# Exploring a minibinder's interface with a Streptomyces kinase domain protein

The target is a protein kinase domain-containing protein from Streptomyces, and the sequence used here may be just one domain of it.

Target sequence: MSSARSDGRVLAARPGDPKRVGPYRIIGRLGSGGMGTVYAGLDDAGLRVAVKVVHSAQADDAEFRARFRREVQLSARVQGPCLIPLVAADVEAASPWLATAYAPGLTLDRHIATYGPLAGGTLYAFAAGTAQALAAIHAAGVVHRDVKPQNVILTAGGPGFWTSASPMPPTAHP

The starting design is a helical minibinder of 76 residues: MSEEEIDEIYLKFELLLEELGMAVLETDFERFDKVAKEYKEHVEKNKDYIKKETIEFYYIVLKRLRRDMDIKRAAQ

Backbone model:
């Protein structure tokens, strides 16, 4: 009886979307932005991943590829509670991509639009989880630079952050 | 403004948010008040260099946390 919409935010594939990215079979969309499109995918075992693919028009831009390569390198360094781990990437592909673990739930912005503002124990778990995620990012020598409601997913186990990583400045402040 | 200066703005923003979360976890009202004030001042000083969605995150989180901490403080 399992529904194709069991995760609640996978959007239908569009004409022209890839059927596969790397080892992953694409089952729909999670979002799109200036850098690329994020797809929902399945690995060989049937486990879900989120796959960000750089748009082909930008894949020829050497500076854009360098930034993407750096994002992958920095994301691979960051591990911790309330962070969504990187599981694979191919920064040298014709259309570069990265894959993260899939986290079921709504982004913070979608959650608030659907259910209203966070309150009570959920708010405190969110605040604590956000602090732990940022602490782990900073311990790895990274600045997030893209903390926003769209980059945080609310799961039953707490918040999960995707990273859009940048190195910490050499002159750290006291 | 250079990329390094923008990185420093974001780093301070993120460190203050981290410390705000710690103050909530410890129910440390004095630390919360100090950090919340510094956080607000930092955002207002630098809002032209911070993404609007990050400022939105600030409003969602800080306003709700302040309300809850004020209620907890009043219940003591």
């Amino acid at each position: 009886m399992s529904s194709a919409r069991s995760d609640g935010r996978v959007l239908a594939a569009r004409p022209g979307d890839p059927k596969r990215v790397g080892p992953y079979r694409i089952i729909g969309r999670l979002g799109s932005g200036g850098m690329g499109t994020v797809y929902a995918g399945l690995d060989d075992a049937g486990l879900r991943v989120a796959v960000k693919v750089v748009h082909s028009a930008q894949a020829d831009d050497a500076e854009f590829r360098a930034r993407f390569r750096r994002e992958v390198q920095l994301s691979a360094r960051v591990q911790g509670p309330c962070l969504i781990p990187l599981v694979a990437a191919d920064v040298e592909a014709a259309s570069p991509w990265l894959a993260t673990a899939y986290a079921p739930g709504l982004t913070l912005d979608r959650h608030i639009a659907t259910y209203g503002p966070l309150a009570g124990g959920t708010l405190y778990a969110f605040a604590a989880g956000t602090a732990q995620a940022l602490a782990a990012i900073h311990a790895a020598g990274v600045v997030h630079r893209d903390v926003k409601p769209q980059n945080v997913i609310l799961t039953a186990g707490g918040p999960g952050f995707w990273t859009s990583a940048s190195p910490m400045p050499p002159t750290a402040h006291p | 403004m250079s990329e390094e200066e923008i990185d420093e703005i974001y780093l301070k923003f993120e460190l203050l948010l981290e410390e705000l979360g710690m103050a909530v976890l410890e129910t440390d009202f004095e630390r919360f008040d100090k950090v919340a004030k510094e956080y607000k001042e930092h955002v207002e000083k630098n809002k032209d260099y911070i993404k609007k969605e990050t400022i939105e995150f600030y409003y969602i989180v800080l306003k709700r946390l302040r309300r809850d901490m004020d209620i907890k403080r009043a219940a003591q």

The target site combines a largely nonpolar helix, running through Leu123 to His138, with several loops. These include the stretches around Leu118 and Pro169, and a charged segment bearing Arg145, Asp146 and Lys148. The binder meets this surface with its first and third helices. Throughout, residues numbered above 100 are the target's and the rest are the binder's.

Each candidate makes one substitution in the parent sequence, the best design so far. All structures and outcomes are computed predictions, and none has been tested in the lab.

## Arg64 to Asn

What happens when a long, charged side chain on the binder's third helix becomes a short amide?

Result: The modelled interface holds steady, and the parent sequence stays. Arg64 rests against the target's Pro117 and Leu123 and hydrogen bonds to the Leu118 backbone. Asn gives up Leu123 but touches Pro117 and Leu118 and keeps that bond, suggesting that a positive charge is optional here.

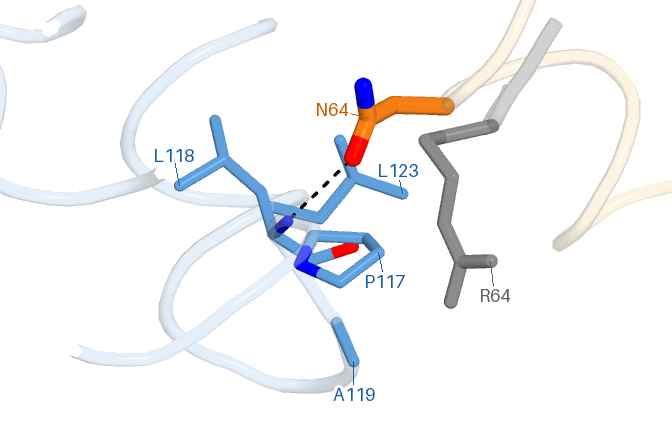
Arg64 to Asn beside target Pro117, Leu118 and Leu123, with the old side chain in gray, the new one in orange and target residues in blue. Each close-up shows one of several predicted models, with close polar atoms joined by dashes; the text follows the consensus of the predictions, so the two can differ.

## Gly21 to Asn

How does the binder's first helix respond to an added side chain?

Result: The modelled interface deteriorates sharply. Gly21 only grazes the target's Ala127 and Ala131, and with Asn the binder cannot be placed reliably. Glycine lets helices approach closely, so crowding is a likely cause.

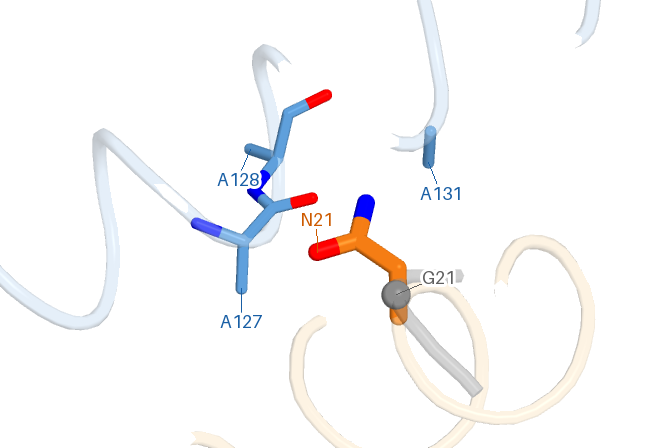
Gly21 to Asn, overlaid on the parent's pose near target Ala127, Ala128 and Ala131.

## Glu8 to Val

What does a small, branched hydrophobe do in place of this first-helix acid?

Result: The modelled interface is about as good as before, and Val is not adopted. Glu8 lies against the target's Pro169 and hydrogen bonds to Thr171, whereas Val makes no lasting contact. Those interactions appear dispensable.

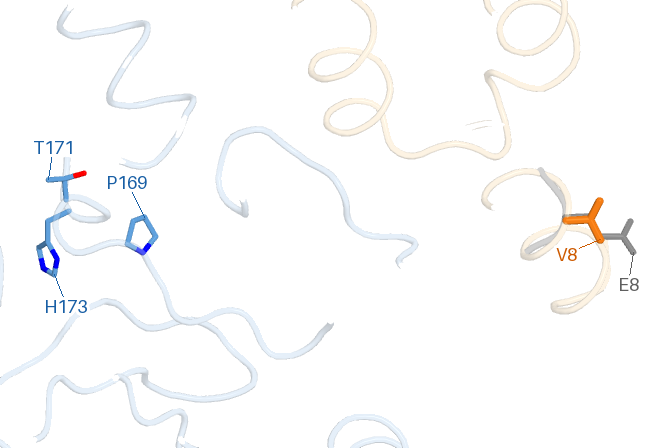
Glu8 to Val, with target Pro169, Thr171 and His173.

## Leu11 to Met

Does it matter which large hydrophobic residue occupies this spot on the first helix?

Result: With Met, the modelled interface deteriorates. Leu11 nestles among the target's His138, Val143 and Met168. Methionine keeps the first two but loses Met168, and the binder's Glu14 slips off Val143. Branched leucine may fill this space better than a slender, flexible chain.

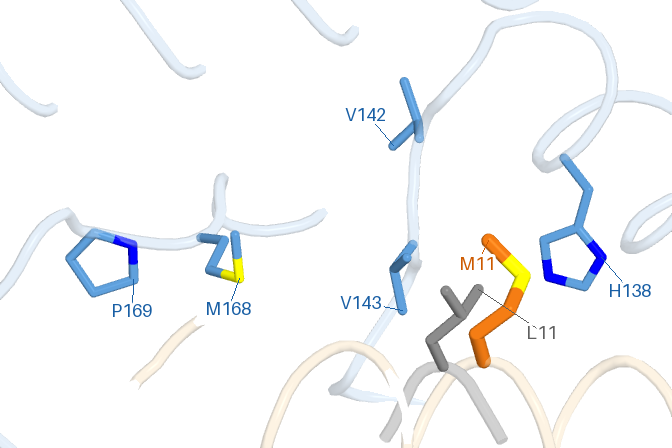
Leu11 to Met among target His138, Val143 and Met168.

## Val61 to His

What follows when a polar ring replaces a small hydrophobe on the third helix?

Result: The modelled interface is essentially unchanged in quality, so the parent sequence stands. Val61 touches the target's Phe126, while His finds no consistent partner. The binder's Leu17, Ile60 and Asp68 also shed some packing, and the contacts do not explain why this costs so little.

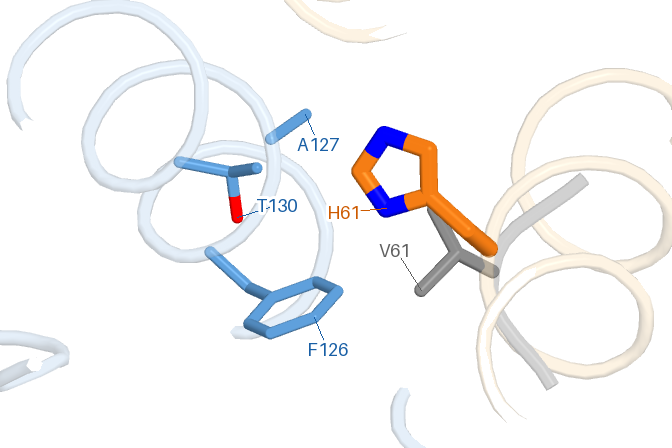
Val61 to His near target Phe126, Ala127 and Thr130.

## Tyr10 to Arg

How does trading an aromatic ring for a positive charge play out on the first helix?

Result: The modelled interface deteriorates badly. Tyr10 lies against the target's Arg145, but Arg10 merely brushes Val143. Farther away, the binder's Thr54 loses its hydrogen bond to the Val147 backbone, and Lys51 ends up near the target's similarly charged Lys148. Aromatic rings pair well with arginine, so the substitution probably replaces a favorable partner with a repelling one.

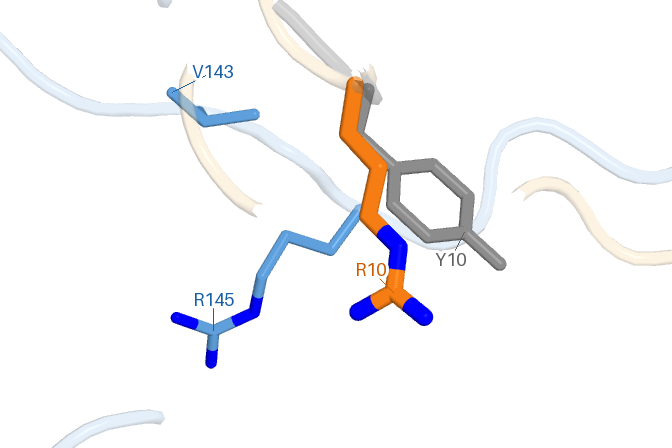
Tyr10 to Arg beside target Val143 and Arg145.

## Glu14 to Gln

What if this first-helix side chain keeps its shape but drops its charge?

Result: The modelled interface deteriorates severely, leaving no trustworthy pose. Glu14 sits among the target's Leu134, Val143, His144 and Val147, hydrogen bonding to His138 and the backbone of His144 and Arg145. A carboxylate accepts hydrogen bonds through both oxygens. Gln swaps one for a donor group, which plausibly disrupts this network.

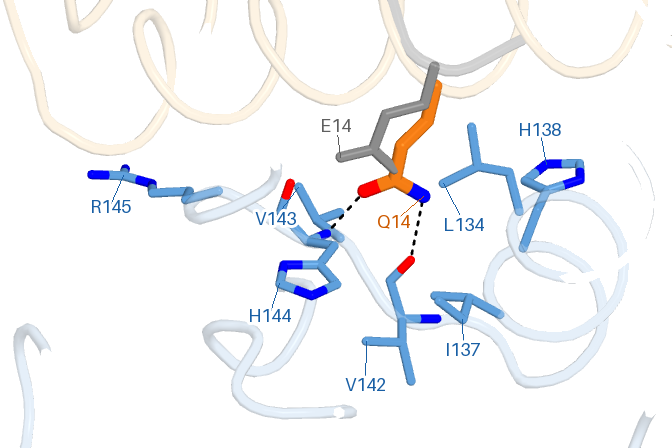
Glu14 to Gln, with target Leu134, His138, His144 and Arg145.

## Glu14 to Asp

And what if the same side chain keeps its charge but gets shorter?

Result: Again the modelled interface deteriorates greatly, and the binder's placement is uncertain. One carbon shorter, Asp may be unable to reach the target's His138 and loop backbone together. Taken with Gln, this suggests the site needs both glutamate's charge and its length.

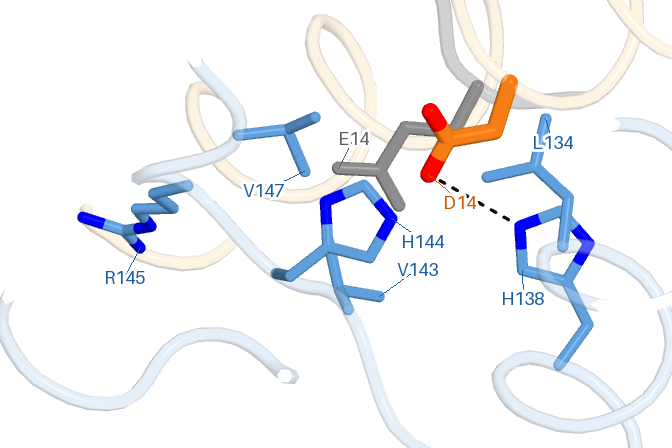
Glu14 to Asp, with target His138, His144, Arg145 and Val147.

## Glu53 to Arg

What does a charge reversal do near the start of the third helix?

Result: The modelled interface deteriorates. Both Glu and Arg lie against the target's Lys148, but Arg brings like charges together, a probable source of the penalty. The binder also loses packing between Ile60 and Pro149, and between Glu14 and Val143.

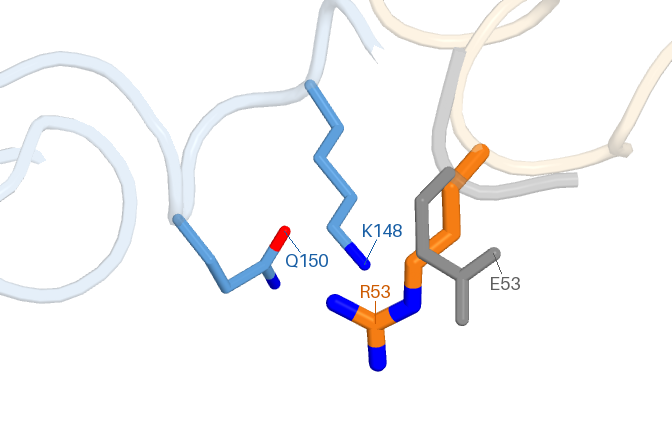
Glu53 to Arg near target Lys148 and Gln150.

## Leu62 to Asp

What comes of turning a third-helix leucine into a small acid?

Result: The modelled interface improves, and this candidate becomes the parent sequence. Neither Leu nor Asp keeps contact with the target, although the binder's distant Glu4 now touches Pro169 and Pro170. The effect seems indirect, perhaps an adjustment in how the binder's helices settle together.

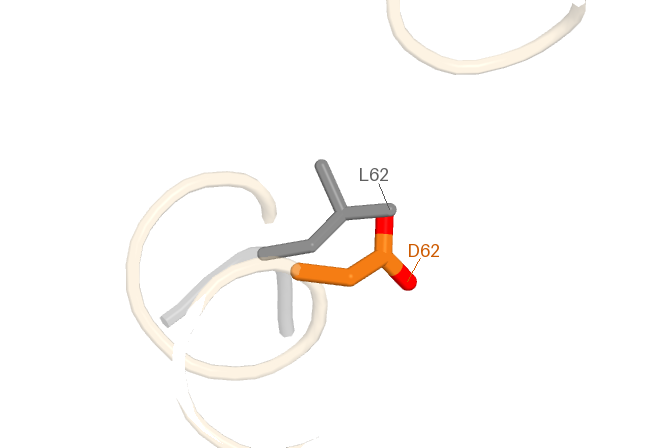
Leu62 to Asp, with no target residue close enough to draw.

## Gly21 to Asn, with Asp62 in place

How does Asn at position 21 fare in the updated parent sequence?

Result: Once more, the modelled interface deteriorates steeply. Glycine's light touch on the target's Ala127 and Ala131 gives way to a complex with no dependable arrangement. Asp62 apparently does nothing to make room.

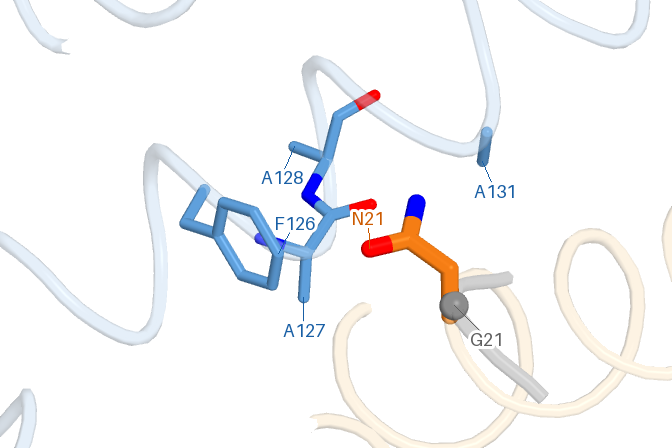
Gly21 to Asn, overlaid on the parent's pose beside target Phe126, Ala127, Ala128 and Ala131.

## Arg64 to Lys

What changes when one positive side chain stands in for another on the third helix?

Result: The modelled interface deteriorates by a wide margin. Lys keeps the target's Leu123 but loses Pro117 and the hydrogen bond to the Leu118 backbone. The binder's Glu4, Glu8 and Leu11 lose contacts too. Since neutral Asn preserves both loop interactions and is tolerated in the earlier parent, engaging this loop probably matters more than charge.

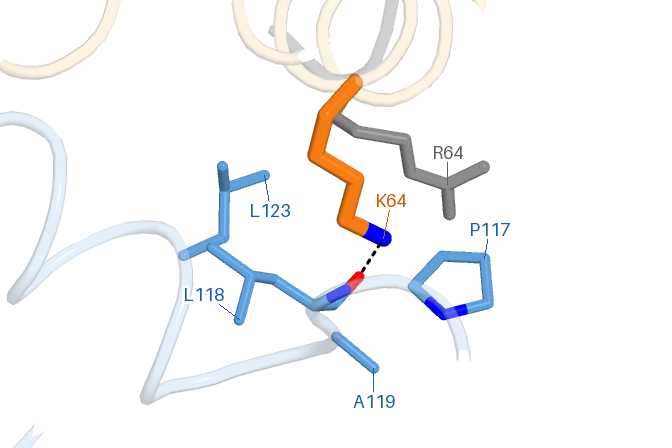
Arg64 to Lys, with target Pro117, Leu118 and Leu123.

## Tyr39 to Phe

What is the effect of removing a hydroxyl from the binder's second helix?

Result: The modelled interface improves, and Phe39 joins Asp62 in the parent sequence. Neither ring has a persistent target contact, so the contacts leave this gain unexplained. Phe might suit the binder's own packing better.

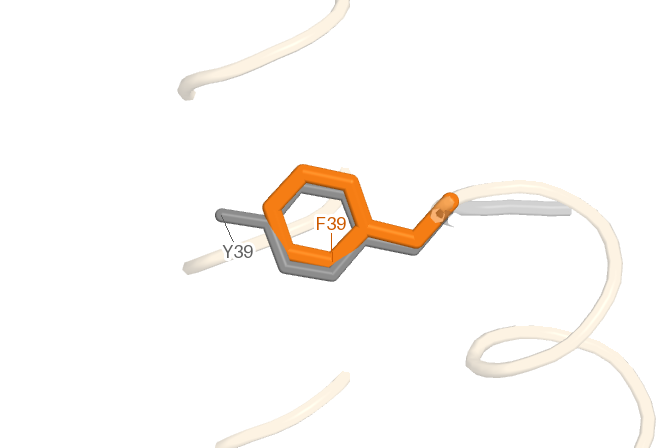
Tyr39 to Phe, with no target residue within drawing range.

## Asp7 to Trp

How does a bulky aromatic compare with a small acid early in the first helix?

Result: With Trp, the modelled interface deteriorates. Asp7 touches the target's Pro169 and forms a salt bridge with Arg145. Trp spreads across Val143, Pro167, Met168 and Pro169 and hydrogen bonds to the Pro167 backbone. However, the salt bridge disappears, the binder's Glu8 leaves Pro169, and Leu11 leaves His138. The broader contact seemingly cannot repay those losses.

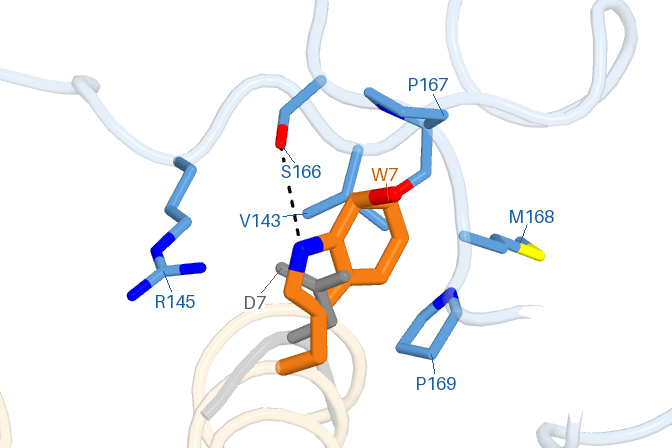
Asp7 to Trp among target Val143, Arg145, Pro167, Met168 and Pro169.

## Gly21 to Asn, with Phe39 and Asp62 in place

What does Asn21 do in a parent sequence carrying both substitutions?

Result: The modelled interface deteriorates heavily. Where Gly21 skims the target's Ala127, Asn presses against Ala131 and the binder shifts. New contacts form along the first helix, but Asp7 loses its packing with Arg145 and Pro169. This fits the idea that a side chain here pushes the binder out of position.

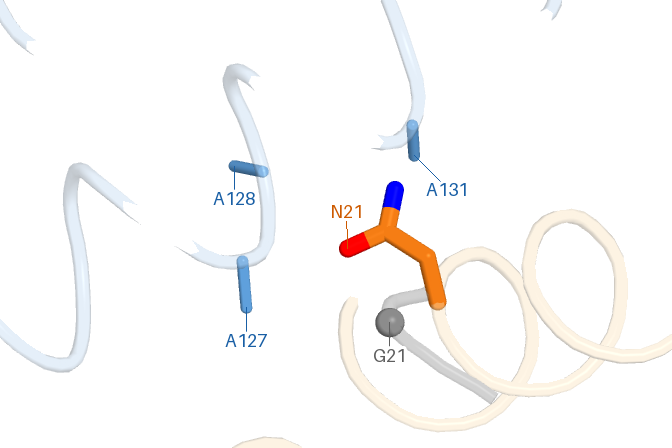
Gly21 to Asn near target Ala127, Ala128 and Ala131.

## The final design: Tyr39 to Phe and Leu62 to Asp

The best design carries these two substitutions: MSEEEIDEIYLKFELLLEELGMAVLETDFERFDKVAKEFKEHVEKNKDYIKKETIEFYYIVDKRLRRDMDIKRAAQ

Its modelled interface improves on the starting design's and is predicted with confidence, though neither new residue has steady contact with the target.

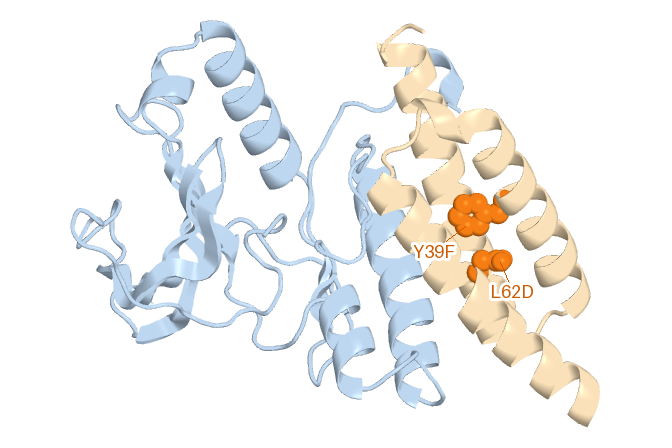
The final complex, with the target in pale blue, the binder in pale orange, and the substituted Phe39 and Asp62 side chains as orange spheres.

## What this target wants from a binder

The predictions favor a precise fit around the target's His138 and the Arg145 loop. That means glutamate at binder position 14 for the hydrogen bond network, leucine at 11 for packing, an aromatic ring such as tyrosine at 10, and an acid at 7 to pair with Arg145. Farther along, they favor glycine at 21, where the target helix passes close.

On the third helix, they favor an acid at 53 beside the target's Lys148, and a side chain at 64 that bonds to the Leu118 backbone, as Arg and Asn do. Phe57 covers a broad, mostly nonpolar patch, though no candidate tests it. Positions 8 and 61 each tolerate the one replacement tried, while Phe39 and Asp62 suggest that residues outside the contact surface deserve attention.

The predictions argue against adding positive charge near the target's Arg145 or Lys148, adding bulk at position 21, or trading the Asp7 salt bridge for more surface. They also warn against assuming that similar residues are interchangeable: Gln or Asp at 14, Met at 11 and Lys at 64 all make the modelled interface deteriorate.